# A helical minibinder against 7,8-dihydroneopterin aldolase

A largely polar protein surface poses a problem of exchange: its charged side chains, amides and exposed backbone are already well served by water, and a binder must compensate for the water it displaces. This site on 7,8-dihydroneopterin aldolase from Acetobacteraceae was such a surface, with nonpolar side chains scattered among polar ones across strands, loops and a stretch of helix.

Target sequence: MVAATPPGGPLMPHSGSEAGLRRVFIRRLSVAARLGIYPQEQQLAQRVFIDLELLVTEGDSAGGIGADRLDRVVDYAAAAELARQEATRGHTALAETLAERIAARLLESDPRIRQVEVTVEKPDILADAAGVGVTVTRCAM

Starting minibinder, 79 residues: MTEEEMRERLSFAIGRILVLTAAYFAGDRELEAAAERALRRRDTRELARLAVELLEYEYPEDDELNEHLKEFIRAQGLD

A model of the two together, with the target as the first chain:
């Protein structure tokens, strides 16, 4: 007999392999955003890449084949638009802050979203690197 | 470092993010590659020449990008 209770708070799966969860993702959402503390970053928008990974409940279709209808799933286009809106709302000093804001808004947007992982990358600001950035993970409360 | 050197470094840094951003959203792989070559040579004036070409895209819905391209071109004496 095994009763595996998740740790306190939201579910804890790292890979989305647990029954009843689906992984929804957006890769390299590209936006022009004013992000960062350097002088050129405060003056100009720069290309910023955003990756989203959402762990989402499968609901009534868990373990099976659900109806082929949009309303039973989290709409990744809506999630992408929400992230884009947050990134382009105005100047943000820290990539951490932008990632945290996106994660919070996504969790608030749909109770089926149980965990969000947000990566914010600046590919152009550090010439000797392919990109720099942060990844933030947040769970539903 | 002199004030002239700091201004030149800032101008290059501005050109870098401006031109790479504009080329990326234009979807013009040849201009993107040309920008990367100018960056390897640290050639700020060539970045401004590419900005002239990129301005032809007129980036709809991004008036700020268009104005920054014009400002950079003017700062390099190419207008």
């Amino acid at each position: 007999m095994v009763a595996a209770t998740p740790p306190g708070g939201p579910l804890m799966p790292h890979s989305g392999s647990e029954a009843g969860l689906r992984r929804v993702f957006i890769r390299r959402l590209s936006v022009a955003a004013r992000l960062g503390i350097y002088p050129q970053e405060q003056q100009l928008a720069q290309r910023v890449f955003i990756d989203l990974e959402l762990l989402v409940t499968e609901g009534d279709s868990a373990g099976g084949i659900g109806a082929d209808r949009l309303d039973r799933v989290v709409d990744y286009a809506a999630a992408a638009e929400l992230a884009r809106q947050e990134a382009t709302r105005g100047h943000t000093a820290l990539a951490e802050t932008l990632a945290e804001r996106i994660a919070a808004r996504l969790l608030e947007s749909d109770p089926r979203i149980r965990q969000v992982e947000v990566t914010v990358e600046k590919p152009d600001i550090l010439a000797d690197a392919a990109g720099v950035g942060v990844t933030v993970t947040r769970c539903a409360m | 470092m002199t004030e002239e050197e700091m201004r030149e470094r800032l101008s290059f840094a501005i050109g870098r993010i401006l031109v790479l951003t504009a080329a990326y959203f234009a979807g013009d792989r040849e201009l993107e590659a040309a920008a990367e070559r100018a960056l390897r040579r640290r050639d700020t004036r060539e970045l401004a020449r590419l900005a002239v070409e990129l301005l032809e895209y007129e980036y709809p819905e991004d008036d700020e990008l268009n104005e920054h391209l014009k400002e950079f071109i003017r700062a390099q004496g190419l207008d």

All structures and binding outcomes here were computed, and none was measured.

The starting binder laid its first helix across the site, from the target's Q40 and L44 to the strands bearing S30, R47 and F49, with the target loop from D124 to A127 alongside. Each variant was made from the baseline, meaning the best design up to that point, and compared with it. Replacements were carried forward only where stated.

## 1. I17N+Y24E

In the binder's first helix, I17 lay against the target's Q40, L44 and Q46, while Y24 hydrogen-bonded to the target's S30 and rested on R47 and F49. Benchmarked against the baseline, the I17N+Y24E variant ranked far lower for predicted binding.

No reliable bound arrangement emerged. Both replacements shortened a side chain and probably cost packing, but their effects could not be separated.

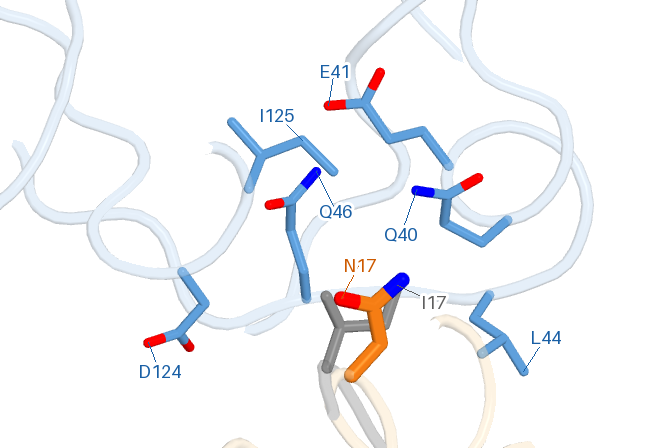
I17N laid onto the earlier pose, with the old side chain gray, the new one orange and target residues, including Q40, L44 and Q46, blue. Only one of the repeated predictions is pictured each time, with dashes for its possible hydrogen bonds; the text follows the consensus of the predictions, so the two can differ.

## 2. I17A

Here only the binder's I17, the neighbor of target residues Q40, L44 and Q46, was replaced. What I17A did to predicted binding, relative to the baseline, was reduce it sharply.

The binder could no longer be placed with confidence. A methyl group was presumably too short to reach the surface that isoleucine had covered.

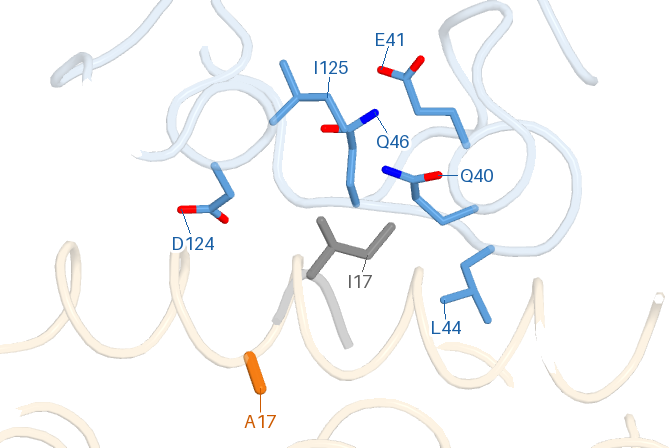
I17A laid onto the earlier pose, near target residues Q40, L44 and Q46.

## 3. I17Y+F25W

This variant enlarged both I17 and another first-helix residue, F25, whose ring covered the target's S30, V31, A32 and R47. Introducing I17Y+F25W brought a steep decline in modelled binding.

The complex was left poorly defined. Either larger side chain may have crowded the helix away from the target.

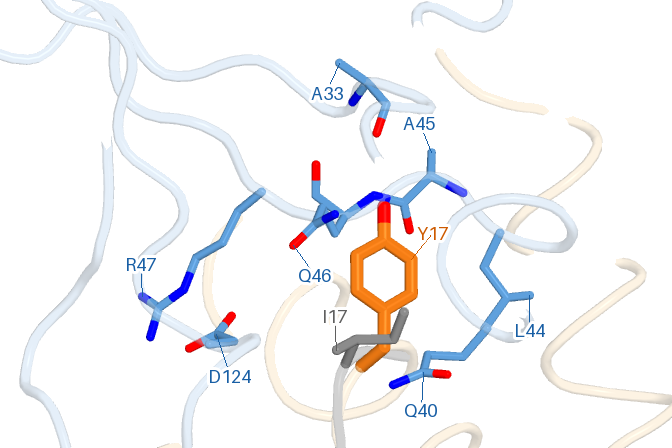
I17Y laid onto the earlier pose, among target residues Q40, L44, A45 and Q46.

## 4. Y24Q

The binder's Y24 offered a hydroxyl to the target's S30 and a ring to its R47 and F49. With Y24Q on the binder, computed binding was far down against the baseline.

No dependable pose was found. Glutamine can also form hydrogen bonds, so the result suggested that tyrosine's reach or flat aromatic face mattered.

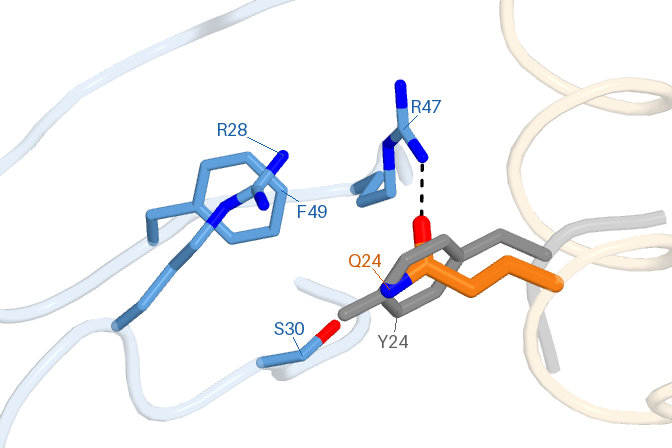
Y24Q beside target residues S30, R47 and F49.

## 5. I14S+H68I

The binder's I14, in the first helix, and H68, in the fourth, both leaned on the target's L44. The change was I14S+H68I, and the predicted hold on the target was much looser.

S14 only grazed the target's Q40 and L44, I68 met the target's A32, and the binder's F72 came against L44. The original packing around that leucine was probably worth more than its substitute, though neither replacement could be blamed alone.

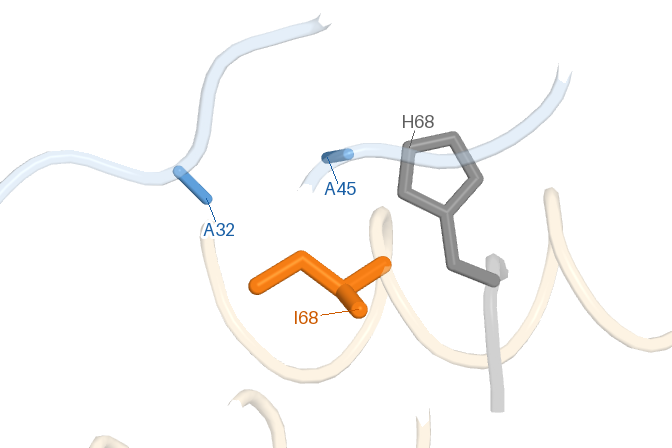
H68I near target residues A32 and A45, with the old binder laid onto the new pose.

## 6. R16E+F25A

The binder's R16, in the first helix, hydrogen-bonded to the backbone of the target's D124 and lay against A127, while F25 covered the target's S30 to A32 and R47. Benchmarked against the baseline, R16E+F25A ranked far lower for predicted binding.

The model gave no trustworthy complex. A carboxylate near the target's acidic loop could have been repelled, and alanine could have left the strand uncovered.

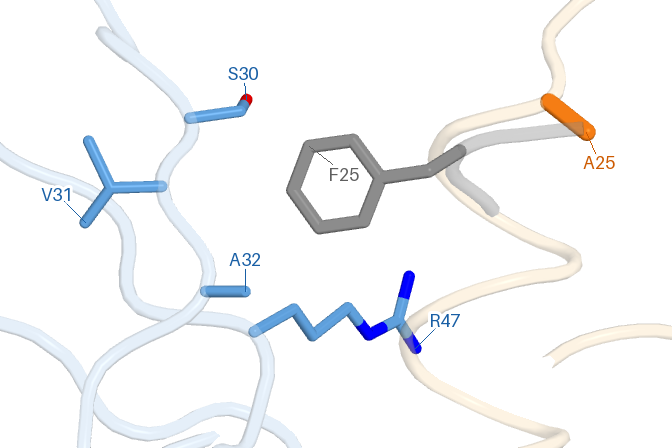
F25A laid onto the earlier pose, facing target residues S30, V31, A32 and R47.

## 7. I17Q+L20G

The binder's I17 touched the target's Q40, L44 and Q46, and L20, a helical turn away, rested on the target's D124. What I17Q+L20G did to predicted binding was improve it greatly, and this variant became the baseline.

Q17 kept packing against Q40 and Q46 and hydrogen-bonded to the target backbone at Q40, L44 and A45. The backbone of G20 formed a hydrogen bond with the target's R47. The binder's R16 gained packing against the target's D124 and a bond to the I125 backbone, while the binder's E32 lost its salt bridge to R47.

Glutamine's amide can both donate and accept hydrogen bonds, which suits exposed backbone, and removing the leucine may have let the helix sit closer. The credit belonged to the pair, since neither replacement was tried alone.

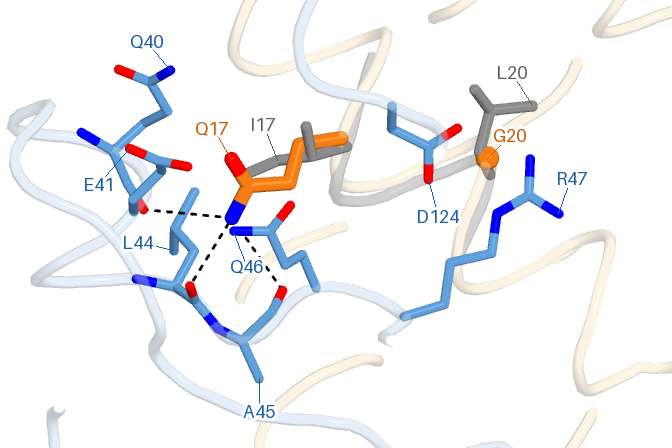
I17Q+L20G among target residues Q40, L44, A45, R47 and D124.

## 8. Q17R+H68Y

The binder's Q17 now bonded to the target backbone at Q40, L44 and A45, and its H68 still touched L44. Introducing Q17R+H68Y gave a large decline in expected binding.

No convincing pose remained. Arginine is longer than glutamine and its side chain cannot accept hydrogen bonds, so it may have fitted badly, but the tyrosine could also have been responsible.

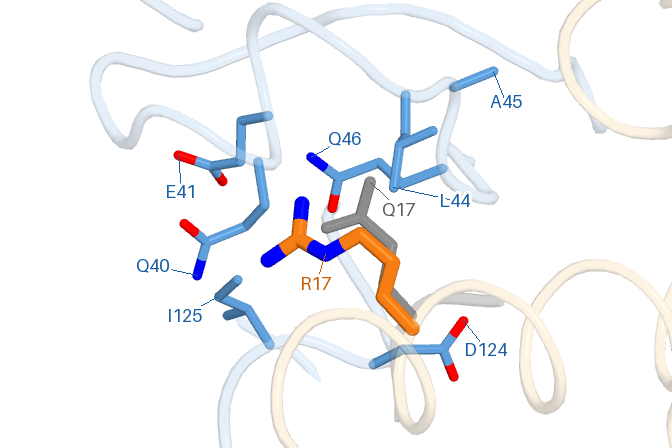
Q17R near target residues Q40, L44, A45 and Q46.

## 9. Y24M

The binder's Y24 had kept its contacts with the target's S30, R47 and F49. With Y24M on the binder, predicted binding fell far below the baseline.

The binder's placement became uncertain. Neither polar glutamine nor nonpolar methionine had stood in for tyrosine, which pointed to a need for its ring, its hydroxyl or both.

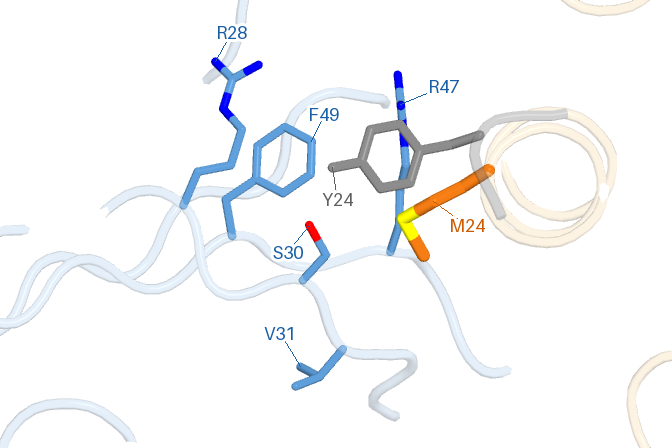
Y24M beside target residues S30, R47 and F49.

## 10. F25V

The binder's F25 spread over the target's S30, V31, A32 and R47. The change was F25V alone, and the modelled hold on the target was much looser.

No clear interface was obtained. Nonpolar character was apparently not enough: valine has less reach than phenylalanine, and its branching is less favorable in a helix.

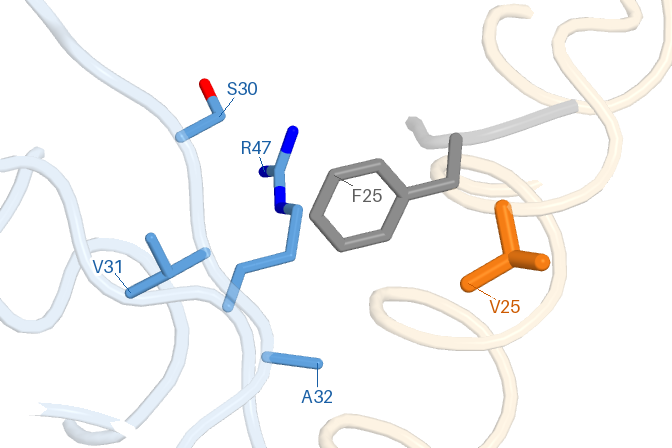
F25V facing target residues S30, V31, A32 and R47.

## 11. R16H

The binder's R16 bonded to the target backbone at D124 and I125 and lay against D124 and A127. Set against the baseline, R16H ranked far lower for computed binding.

The pose could not be established. Histidine, shorter and mostly neutral, probably could not reach the loop's carbonyls as arginine had.

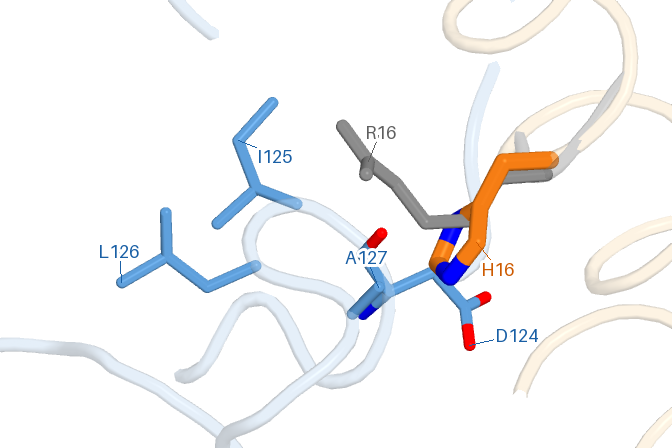
R16H beside target residues D124, I125, L126 and A127.

## 12. T21Q+F25W

The binder's T21, in the first helix, fitted against the target's Q46 and R47 and hydrogen-bonded to the R47 backbone. A turn along, F25 covered the target strand at S30 to A32. What T21Q+F25W did to predicted binding was reduce it severely.

There was no credible complex to inspect. Extra bulk may have spoiled a close fit to the strands, although tryptophan was again accompanied by another replacement and its own effect stayed unknown.

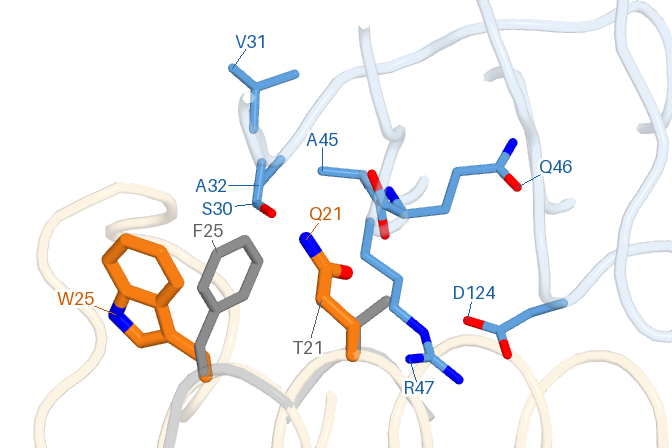
T21Q+F25W laid onto the earlier pose, near target residues S30, A32, Q46 and R47.

## 13. H68Y

The binder's H68, which leaned on the target's L44, was now replaced by itself. Introducing H68Y produced a large decline in predicted binding.

Y68 still touched L44 and added a hydrogen bond to the backbone of the target's Q43, so the contacts did not explain the loss. The result also meant that the outcome of variant 8 could not be assigned to Q17R.

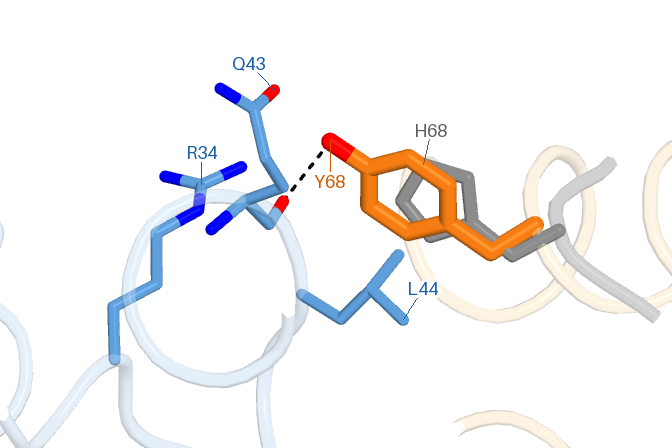
H68Y near target residues R34, Q43 and L44.

## 14. R16K+E61D

Both replacements preserved charge. The binder's R16 engaged the target's D124, I125 and A127, whereas E61, in a binder loop, only brushed the target's A32. With R16K+E61D on the binder, expected binding was far down against the baseline.

The model did not settle on a pose. Lysine lacks arginine's planar array of hydrogen-bond donors, a plausible cause given the R16H result, but E61D may have contributed.

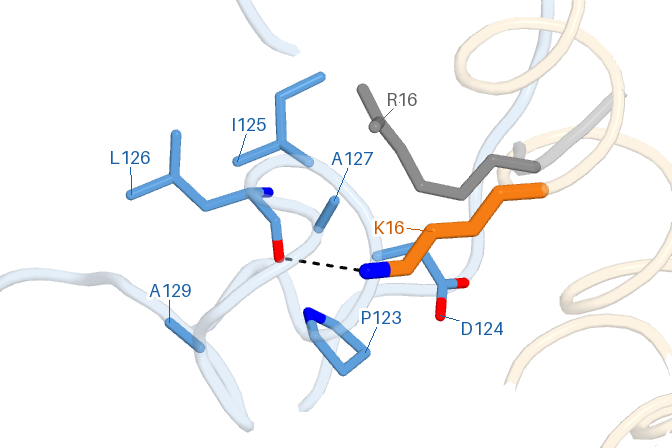
R16K beside target residues D124, I125 and A127.

## 15. Q17T+G20W

The binder's Q17 bonded to the target backbone at Q40, L44 and A45, and its G20 to the target's R47. The change was Q17T+G20W, and the predicted hold was much looser.

The binder shifted. T17 lay against the target's Q46 and D124, bonding to D124 and the R47 backbone, while W20 covered the target's S30 to A32 and R47. Binder residues L10, A13 and I14 met target residues Y38, I125 and Q40, respectively, but R16 lost its packing on the loop and its bond to I125. The bulky indole may have forced a less favorable placement despite these new contacts, though shortening Q17 could also have mattered.

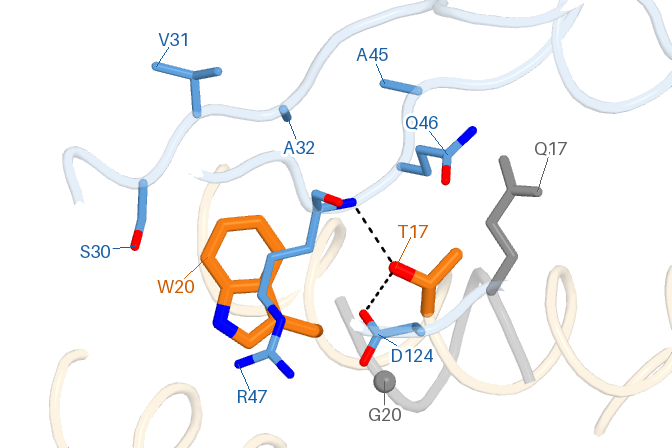
Q17T+G20W among target residues S30, A32, Q46, R47 and D124.

## 16. L39V

L39, in the binder's second helix, had no consistent contact with the target. Benchmarked against the baseline, L39V ranked higher for predicted binding and was carried forward.

V39 rested against the target's A127, while the binder's R16 ceased to pack against the target's D124. The smaller side chain may have let the second helix fit more neatly against this loop.

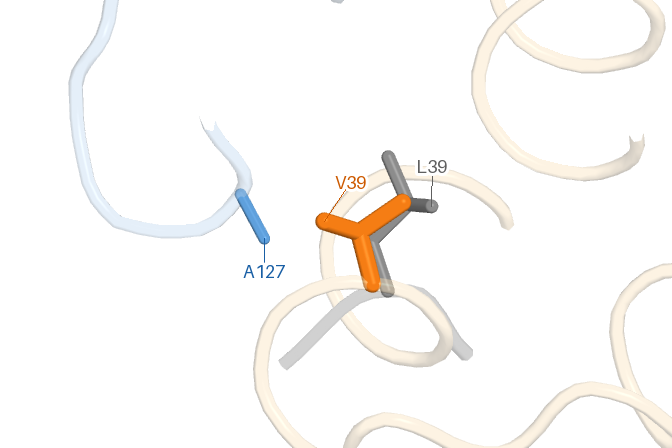
L39V beside target residue A127.

## 17. T21W+F25I

The binder's T21 engaged the target's Q46 and R47, and its F25 lay over the target's S30 to A32 and R47. What T21W+F25I did to modelled binding, relative to the new baseline, was reduce it greatly.

W21 lay against the target's A32 and A45, without threonine's hydrogen bond, and I25 found no lasting partner. The binder's A13 met the target's Q40, its R16 traded packing on A127 for I125, and its Y24 lost the bond to S30. Together, the replacements appeared to have unseated the helix from the strands.

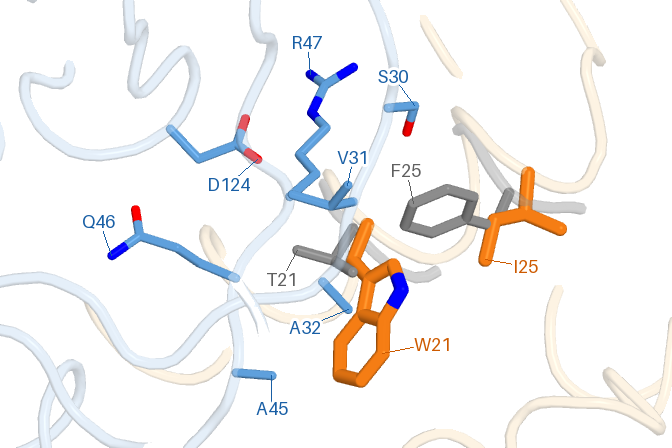
T21W+F25I near target residues S30, A32, A45 and R47.

## The best design and what the target favored

The best design carried I17Q+L20G+L39V and ranked far above the start for predicted binding.

Final sequence: MTEEEMRERLSFAIGRQLVGTAAYFAGDRELEAAAERAVRRRDTRELARLAVELLEYEYPEDDELNEHLKEFIRAQGLD

Its interface was modelled with confidence. Around the central contacts, the binder's F12 touched the target's A127, its L18 touched the target's L44, and its R42 formed a salt bridge with the target's D128.

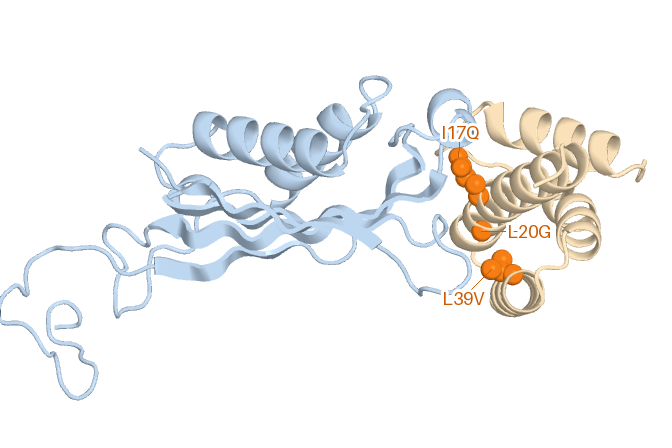
The final complex, with the target pale blue, the binder pale orange and the side chains that differ from the start as orange spheres.

The predictions favored a first helix that supplied hydrogen bonds to the target's backbone: arginine at binder position 16 for D124 and I125, glutamine at 17 for Q40, L44 and A45, and threonine at 21 for R47. Glutamine was favored jointly with glycine at 20, and the case for threonine rested on its contacts and on paired replacements. Over the target's strands, the preferred binder residues were aromatic, with tyrosine at 24 and phenylalanine at 25. At the edges, the best-ranked arrangement kept the binder's I14 and H68 against the target's L44 and placed valine at 39 against the target's A127.

The predictions disfavored histidine at binder position 16, alanine at 17, loss of the ring at 24 or 25, and tyrosine at 68. Variants that included bulkier residues at 20 or 21 also ranked poorly. An added contact did not by itself signal better predicted binding, and the favored variants gained theirs while preserving the existing hydrogen bonds to the target's backbone and the aromatic packing on its strands.